# Designing a minibinder against a ribonuclease P protein

The target is the ribonuclease P protein component from Candidatus Woesebacteria.

Target sequence: MLPHRYSLAQEREFARVKKEGKTLQSESFGASFIYEGENIPSRFGFIVSNKISKLAVERNRIKRAMKEGVRGMLEKVDFGFLAVFFAKPTATKRTGEEITNEVKEVITKII

Starting binder sequence: MSDAARLAFFRHIYEQMRETYGPEDQAAADMATDFLEAMIEMGLASPDLSRAQAEIVAEGYPPEQRESARRAAEEVIERYRRRLRERQ

Predicted complex (target, then binder):
């Protein structure tokens, strides 16, 4: 059996993630994120499901557009964030520039 | 990030994806694979947590498929972690 003190610390961290984990919705994607602490490099994930499009070229276009939005904002989010962007079906009807700008807008809201 | 925090955020993301893409079934298993690949790349999936993480993924499947889905998810986690180590 784990020591009570050790288990309680894990429960507090778990509760913090539940309380502080957020998802913001945009037209082309959802973004789930949490702040990990200022001394940790940020990490970003990008998911474009086969349910969005069967065409690899289209999925890569969408993924690249989301990555470009993060890259353009790295000076503001290079530390502390853990975020995952997951595309919606509507992304297939948006230009790369529109998707990139949506990412930048979302990042502005989380900083 | 602690293991508990990794697991909580892993669950949070998966639940949001299920709300967005709808429930898993055999025809839609690609969503779980895409999710697991992303989690592995981000360091949110680990061998020490692989059973717990596979259980979270399996909850997205019909009851009769959950054991099979759990085992497949554990295999995906181990396979991709091995691949990532080989890229170093």
């Amino acid at each position: 059996m784990l020591p009570h003190r050790y288990s309680l610390a894990q429960e507090r961290e778990f509760a913090r993630v539940k309380k502080e984990g957020k998802t913001l919705q945009s037209e082309s994607f959802g973004a789930s994120f949490i702040y990990e602490g200022e001394n940790i490099p940020s990490r970003f994930g990008f998911i474009v499901s086969n349910k969005i499009s069967k065409l690899a070229v289209e999925r890569n276009r969408i993924k690249r557009a989301m990555k470009e939005g993060v890259r353009g904002m790295l000076e503001k989010v290079d530390f502390g964030f853990l975020a995952v962007f997951f595309a919606k079906p509507t992304a297939t009807k948006r230009t790369g520039e529109e998707i990139t700008n949506e990412v930048k807008e979302v990042i502005t809201k989380i900083i | 990030m602690s293991d508990a925090a990794r697991l909580a955020f892993f669950r949070h993301i998966y639940e949001q994806m299920r709300e967005t893409y709808g429930p898993e079934d055999q025809a839609a298993a690609d969503m779980a694979t895409d999710f697991l690949e992303a989690m592995i790349e981000m360091g949110l999936a680990s061998p020490d947590l692989s059973r717990a993480q596979a259980e979270i993924v399996a909850e997205g499947y019909p009851p009769e498929q959950r054991e099979s889905a759990r085992r497949a998810a554990e295999e995906v986690i181990e396979r991709y972690r091995r691949r990532l180590r080989e890229r170093q």

All structures and binding outcomes described here are computed predictions, and however reasonable they seem, none has been measured.

1. The first variant changes binder Gly22 to Phe and Met31 to Asp, and it comes out behind the starting design in the prediction. Both new side chains reach target Lys51, and Asp31 forms a salt bridge with it and a hydrogen bond to target Ser49. However, binder Tyr21 loses its backbone hydrogen bond to Lys51, and binder Ala4 leaves target Gln10. These losses may outweigh the gains.

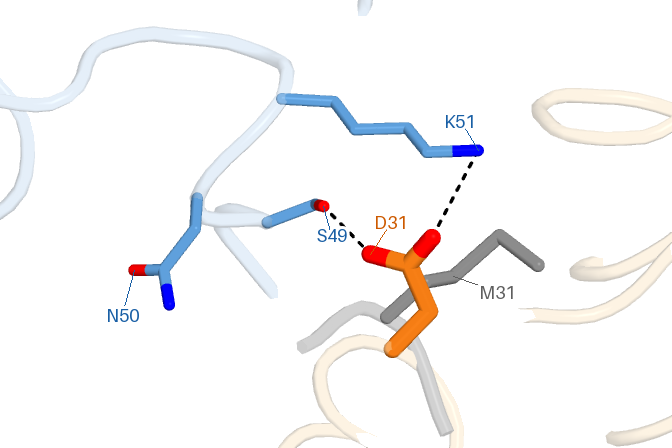
Met31 to Asp near target Ser49, Asn50 and Lys51, with the old side chain gray, the new one orange and target residues blue. The close-ups each come from a single predicted structure, whose polar contacts are dashed; a bond that most other predictions lack is treated as absent in the text.

2. Mutating binder Gly43 to Tyr also leaves the design behind the start. This loop residue only grazes target Arg43 either way, so the ring adds little contact. The loop may depend on the backbone freedom of glycine.

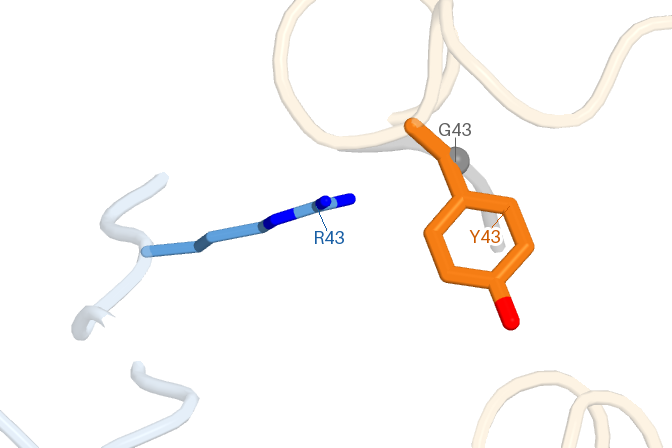
Gly43 to Tyr beside target Arg43.

3. A variant combining Phe9 to Asn, Ile13 to Phe and Ala38 to Pro falls far behind. The original residues lie against a largely hydrophobic surface that includes target Ile34, Leu82, Val84 and Ile47, whereas the variant cannot be placed reliably at all. Lost hydrophobic packing, crowding and a proline within helix 2 are all possible causes.

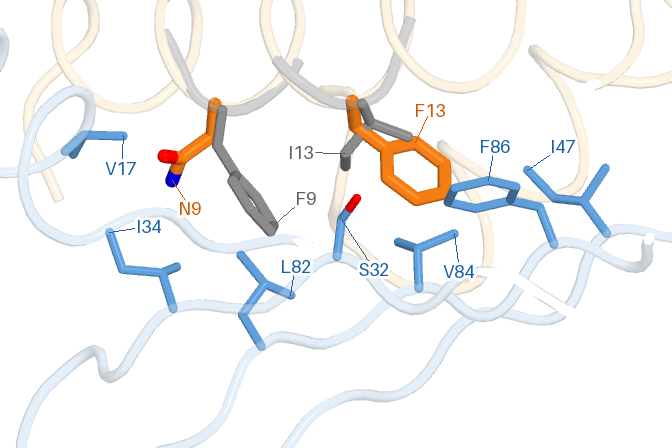
Phe9 to Asn and Ile13 to Phe, laid onto the earlier pose near target Ile34, Leu82, Val84 and Phe86.

4. With Phe35 to Asn, the binder comes out behind in the prediction. Asn35 sits against target Ile47, which the phenylalanine only brushes, while binder Thr20 gains target Lys88 and binder Tyr21 loses target Ser49. These contacts do not readily explain the result; perhaps the ring supports the binder's own fold.

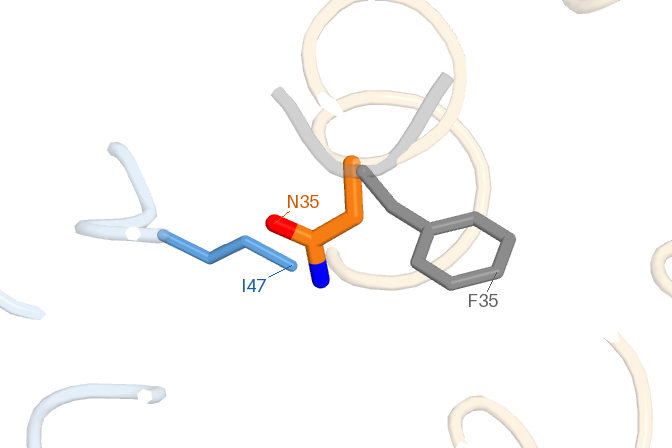
Phe35 to Asn next to target Ile47.

5. Changing binder Asp3 to Glu puts the variant ahead, making it the best design so far. Neither residue holds a lasting contact with the target. Elsewhere, binder Phe9 gains target Val84, while binder Met1 and Met17 lose target Glu36 and Ile47, respectively. Glutamate generally suits a helix better than aspartate, so the benefit may be indirect.

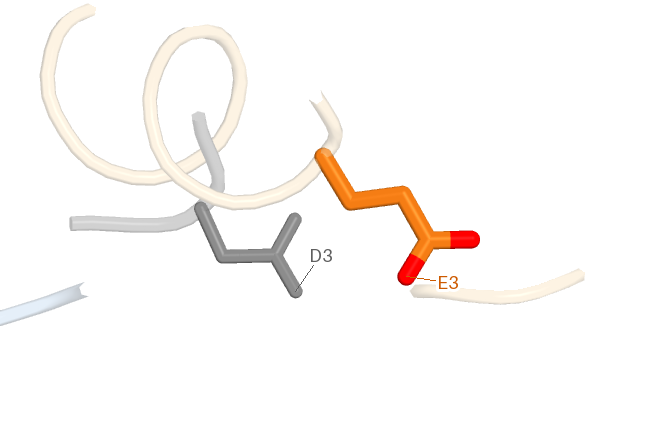
Asp3 to Glu, with no target residue close enough to draw.

6. Adding Ala5 to Leu, Ala8 to Lys and Phe9 to Leu sends the Glu3 design far behind. Binder Ala8 nestles among target Glu13, Phe14 and Val17, but Lys8 finds no stable partner and the binder shifts. Leu5 meets target Phe14 instead of Glu13, and Leu9 keeps target Ile34 and Leu82 but misses Val84. A long, charged side chain may fit poorly at position 8, though the mutations are not separated.

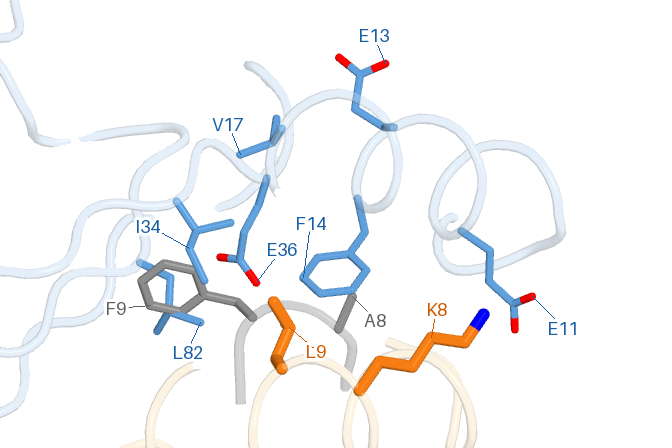
Phe9 to Leu and Ala8 to Lys near target Glu13, Phe14, Val17, Ile34 and Leu82.

7. The pair His12 to Phe and Ile13 to Val comes out ahead in the prediction, and both are carried forward. Where His12 touches only target Val17, Phe12 also reaches target Gly21, Lys22 and Ser32. The smaller Val13 keeps target Val84 but gives up Phe86, and binder Gln16 gains a hydrogen bond to target Thr23. Broader packing by the nonpolar ring is a plausible cause, but either mutation could contribute.

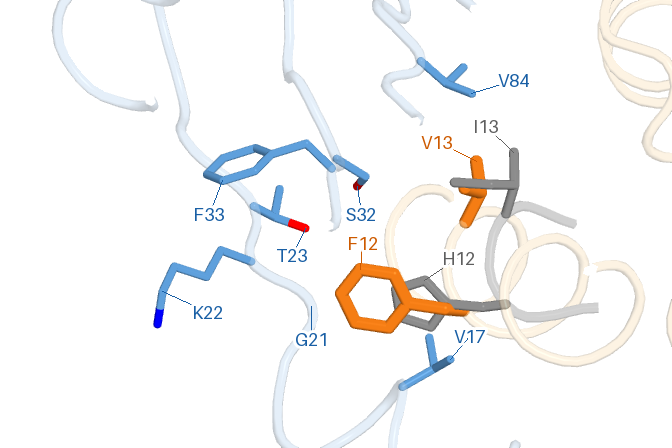
His12 to Phe and Ile13 to Val with target Val17, Gly21, Lys22, Ser32 and Val84.

8. Binder Gly43 to Leu lands far behind the best design so far. The faint contact with target Arg43 disappears, which seems too small a change to explain the result. Since tyrosine also loses here, the loop probably favors a conformation most accessible to glycine.

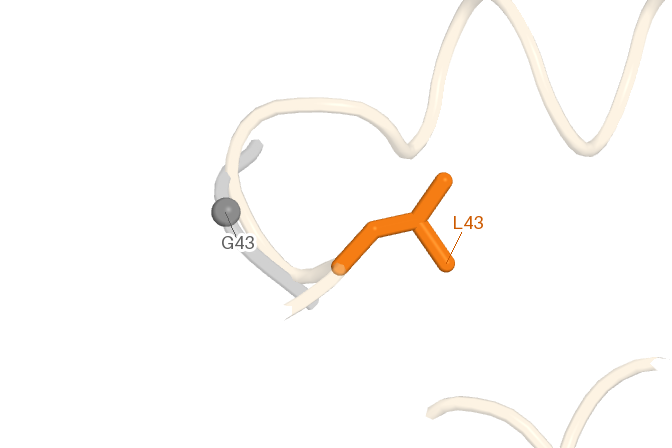
Gly43 to Leu, with the old binder laid onto the new pose and no target residue close enough to draw.

9. The prediction places Ala8 to Glu far behind. Of the alanine's neighbors, target Glu13, Phe14 and Val17, the glutamate retains only Val17, and the binder changes position. This single mutation suggests that the site needs a small residue: extra bulk may displace helix 1, and target Glu13 may repel the new charge. Bulk would also fit the earlier variant containing Lys8.

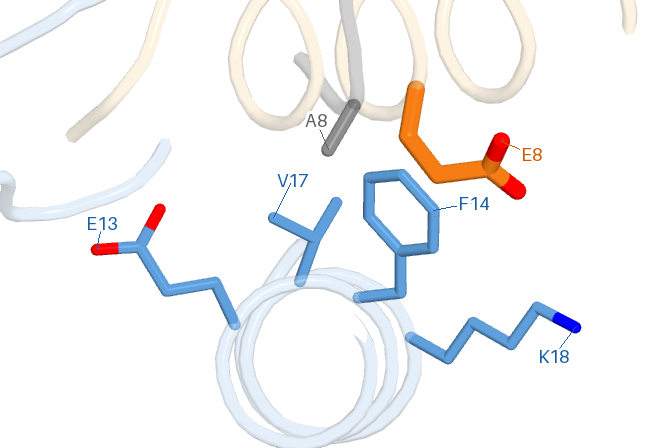
Ala8 to Glu among target Glu13, Phe14, Val17 and Lys18.

10. Together, Arg11 to Glu, Ala38 to Val and Ser50 to Leu come out far ahead, and all join the best design so far. Val38 keeps the alanine's contact with target Ile47 and adds target Gly45, plausibly filling space over a residue with no side chain. Binder position 11 stays against target Phe14, and position 50 has no lasting target contact before or after. Binder Glu15 gains a salt bridge to target Lys18, and binder Gln26 replaces Asp34 as a hydrogen-bond partner of target Ser49. No single mutation can be credited.

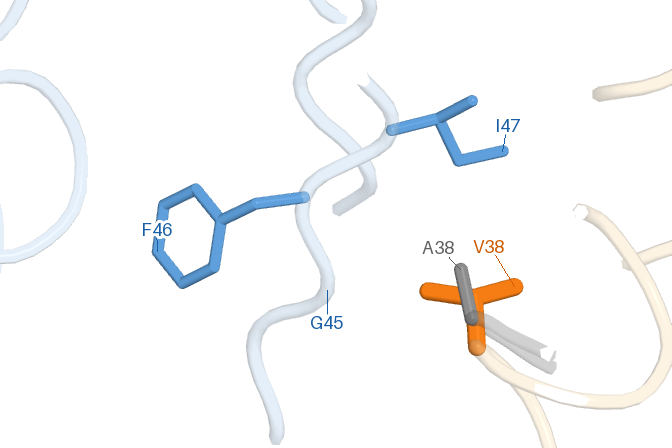
Ala38 to Val beside target Gly45, Phe46 and Ile47.

11. A variant with Leu7 to Glu, Gln16 to Glu and Gln26 to Phe drops far behind in the prediction. Beforehand, Leu7 rests on target Gln10, while Gln16 and Gln26 form hydrogen bonds to target Thr23 and Ser49. Afterward, no dependable binding arrangement emerges. Added negative charge on helix 1 or lost hydrogen bonds could be responsible.

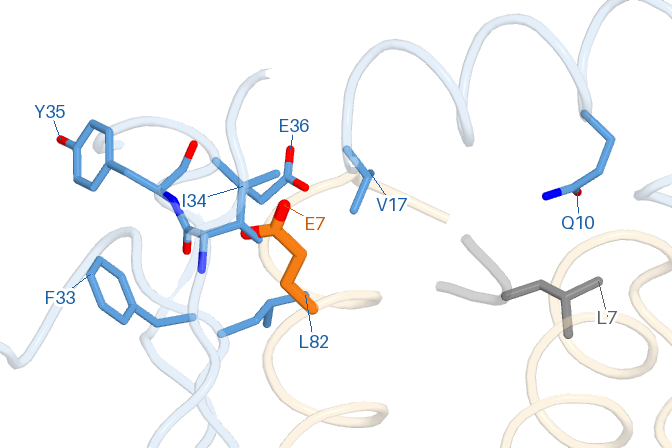
Leu7 to Glu, laid onto the earlier pose, with target residues including Gln10, Val17, Ile34 and Glu36.

12. Pairing Phe10 to Leu with Glu15 to Leu puts the binder far behind. Position 10 only skims target Val84 in either form. Glu15 lies against target Phe14 and pairs with target Lys18, and Leu15 does neither. The missing salt bridge is a likely contributor, although removing the Phe10 ring could also disturb the binder's fold.

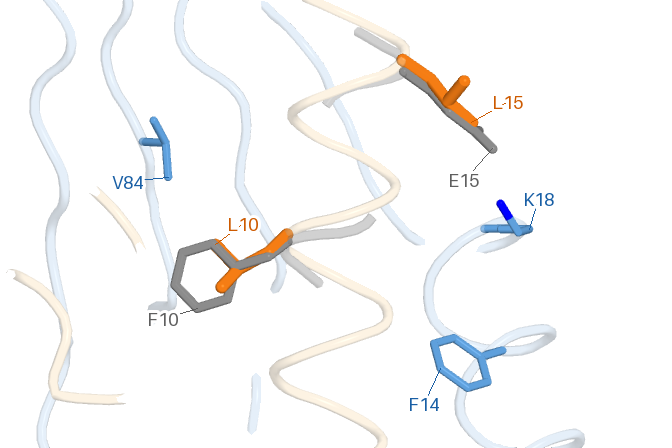
Glu15 to Leu and Phe10 to Leu with target Phe14, Lys18 and Val84.

13. Binder Glu59 to Gln comes out about level, so Glu59 stays. The neutral amide loses the salt bridge from helix 3 to target Arg5. That charge pair may contribute little, or a new contact between binder Leu44 and target Leu82 may offset its loss.

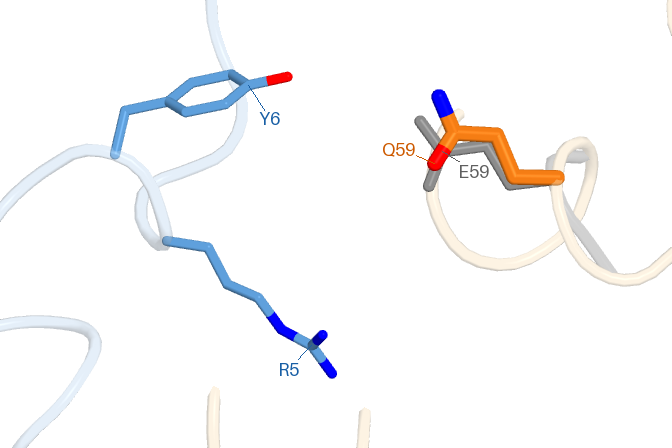
Glu59 to Gln near target Arg5 and Tyr6.

14. With Met1 to Lys and Phe12 to Val, the design falls far behind. Lys1 does not maintain the methionine's contacts with target Glu36 and Leu82. Val12 touches target Lys18 instead of the patch formed by Val17, Gly21, Lys22 and Ser32, and binder Gln16 loses its hydrogen bond to target Thr23. Reduced nonpolar packing at either mutated position could explain the decline.

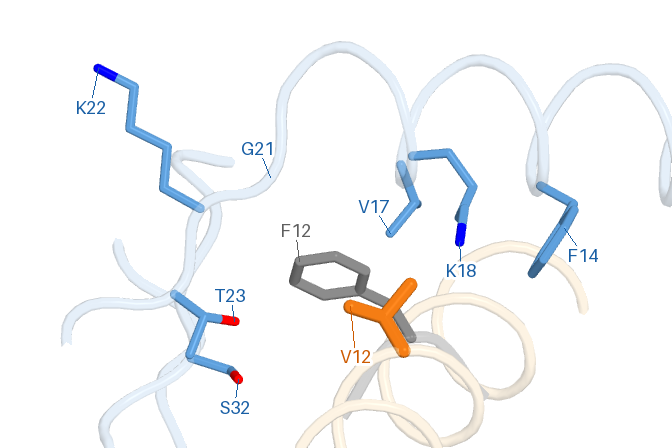
Phe12 to Val with target Val17, Lys18, Gly21, Lys22 and Ser32.

15. The mutation Met42 to Asp comes out far behind in the prediction. Binder Met42 lies across target Arg43, Phe44, Gly45 and Val84 and makes a backbone hydrogen bond to Arg43. Asp42 retains only a glancing contact with that arginine, despite their opposite charges. This strand surface appears to favor a long, nonpolar side chain.

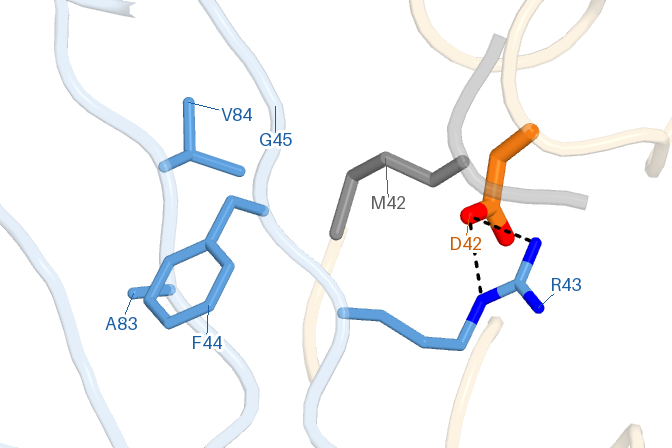
Met42 to Asp near target Arg43, Phe44, Gly45 and Val84.

16. Combining binder Glu11 to Ile and Gln26 to Phe leaves the variant far behind. Position 11 loses target Phe14, position 26 loses its hydrogen bond to target Ser49, and the binder shifts. Neither hydrophobic replacement finds a stable contact. Both variants containing Phe26 fare poorly, which casts suspicion on it, but neither tests it alone.

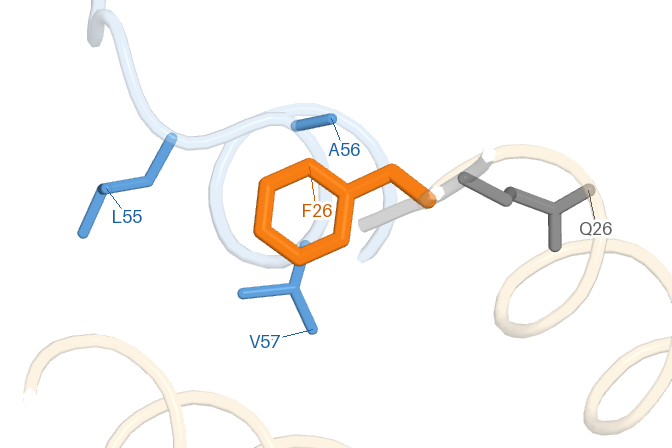
Gln26 to Phe, with the old binder laid onto the new pose, near target Leu55, Ala56 and Val57.

17. Changing binder Glu3 to Asn leaves the prediction essentially unchanged, and Glu3 is retained. Glutamate only brushes target Gln10, and asparagine has no persistent contact. A negative charge therefore seems unnecessary here.

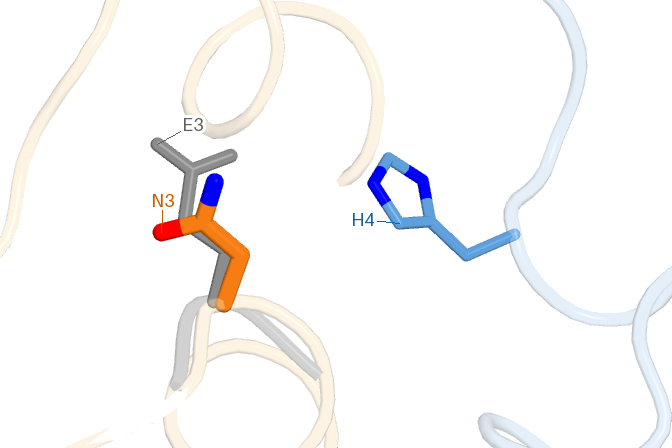
Glu3 to Asn near target His4.

The best design overall is variant 10, which comes out far ahead of the start in the prediction and has a confidently modelled interface. It carries Asp3 to Glu, Arg11 to Glu, His12 to Phe, Ile13 to Val, Ala38 to Val and Ser50 to Leu.

Final binder sequence: MSEAARLAFFEFVYEQMRETYGPEDQAAADMATDFLEVMIEMGLASPDLLRAQAEIVAEGYPPEQRESARRAAEEVIERYRRRLRERQ

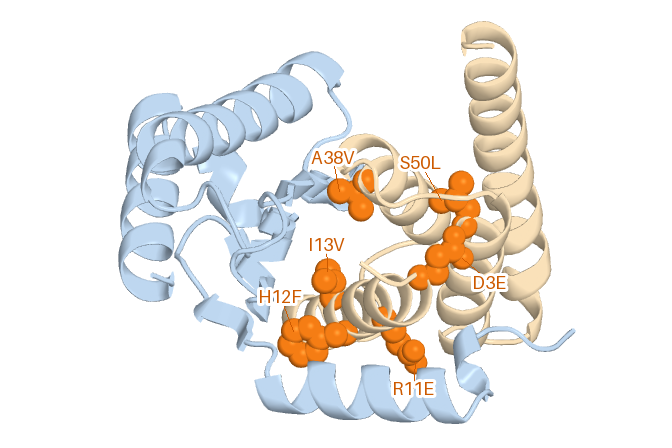
The final complex, with the target pale blue, the binder pale orange and side chains that differ from the start shown as orange spheres.

Against this target, the predictions favor a binder whose first two helices cover the target's strands with nonpolar side chains. Binder Phe9 and Val13 cover the region around target Ile34, Leu82 and Val84, while binder Val38 and Met42 cover the strand from target Arg43 to Ile47. Beside target Val17, the favored combination is a small residue at binder position 8 and an aromatic ring at position 12. Single mutations support keeping binder Ala8, Phe35, Met42 and Gly43, whereas the evidence for Phe9, Phe12, Val13 and Val38 comes from combined changes.

Around this core, the predictions favor polar residues with matching partners: binder Glu15 with target Lys18, binder Gln16 with target Thr23, and binder Gln26 with target Ser49, although none is tested alone. Charge at binder positions 3 and 59 appears dispensable. The changes to avoid, as modelled, are a larger charged residue at position 8, a short acidic one at 42, a bulky replacement for the loop's Gly43, and combinations that trade established polar contacts for hydrophobic side chains with nothing to rest against.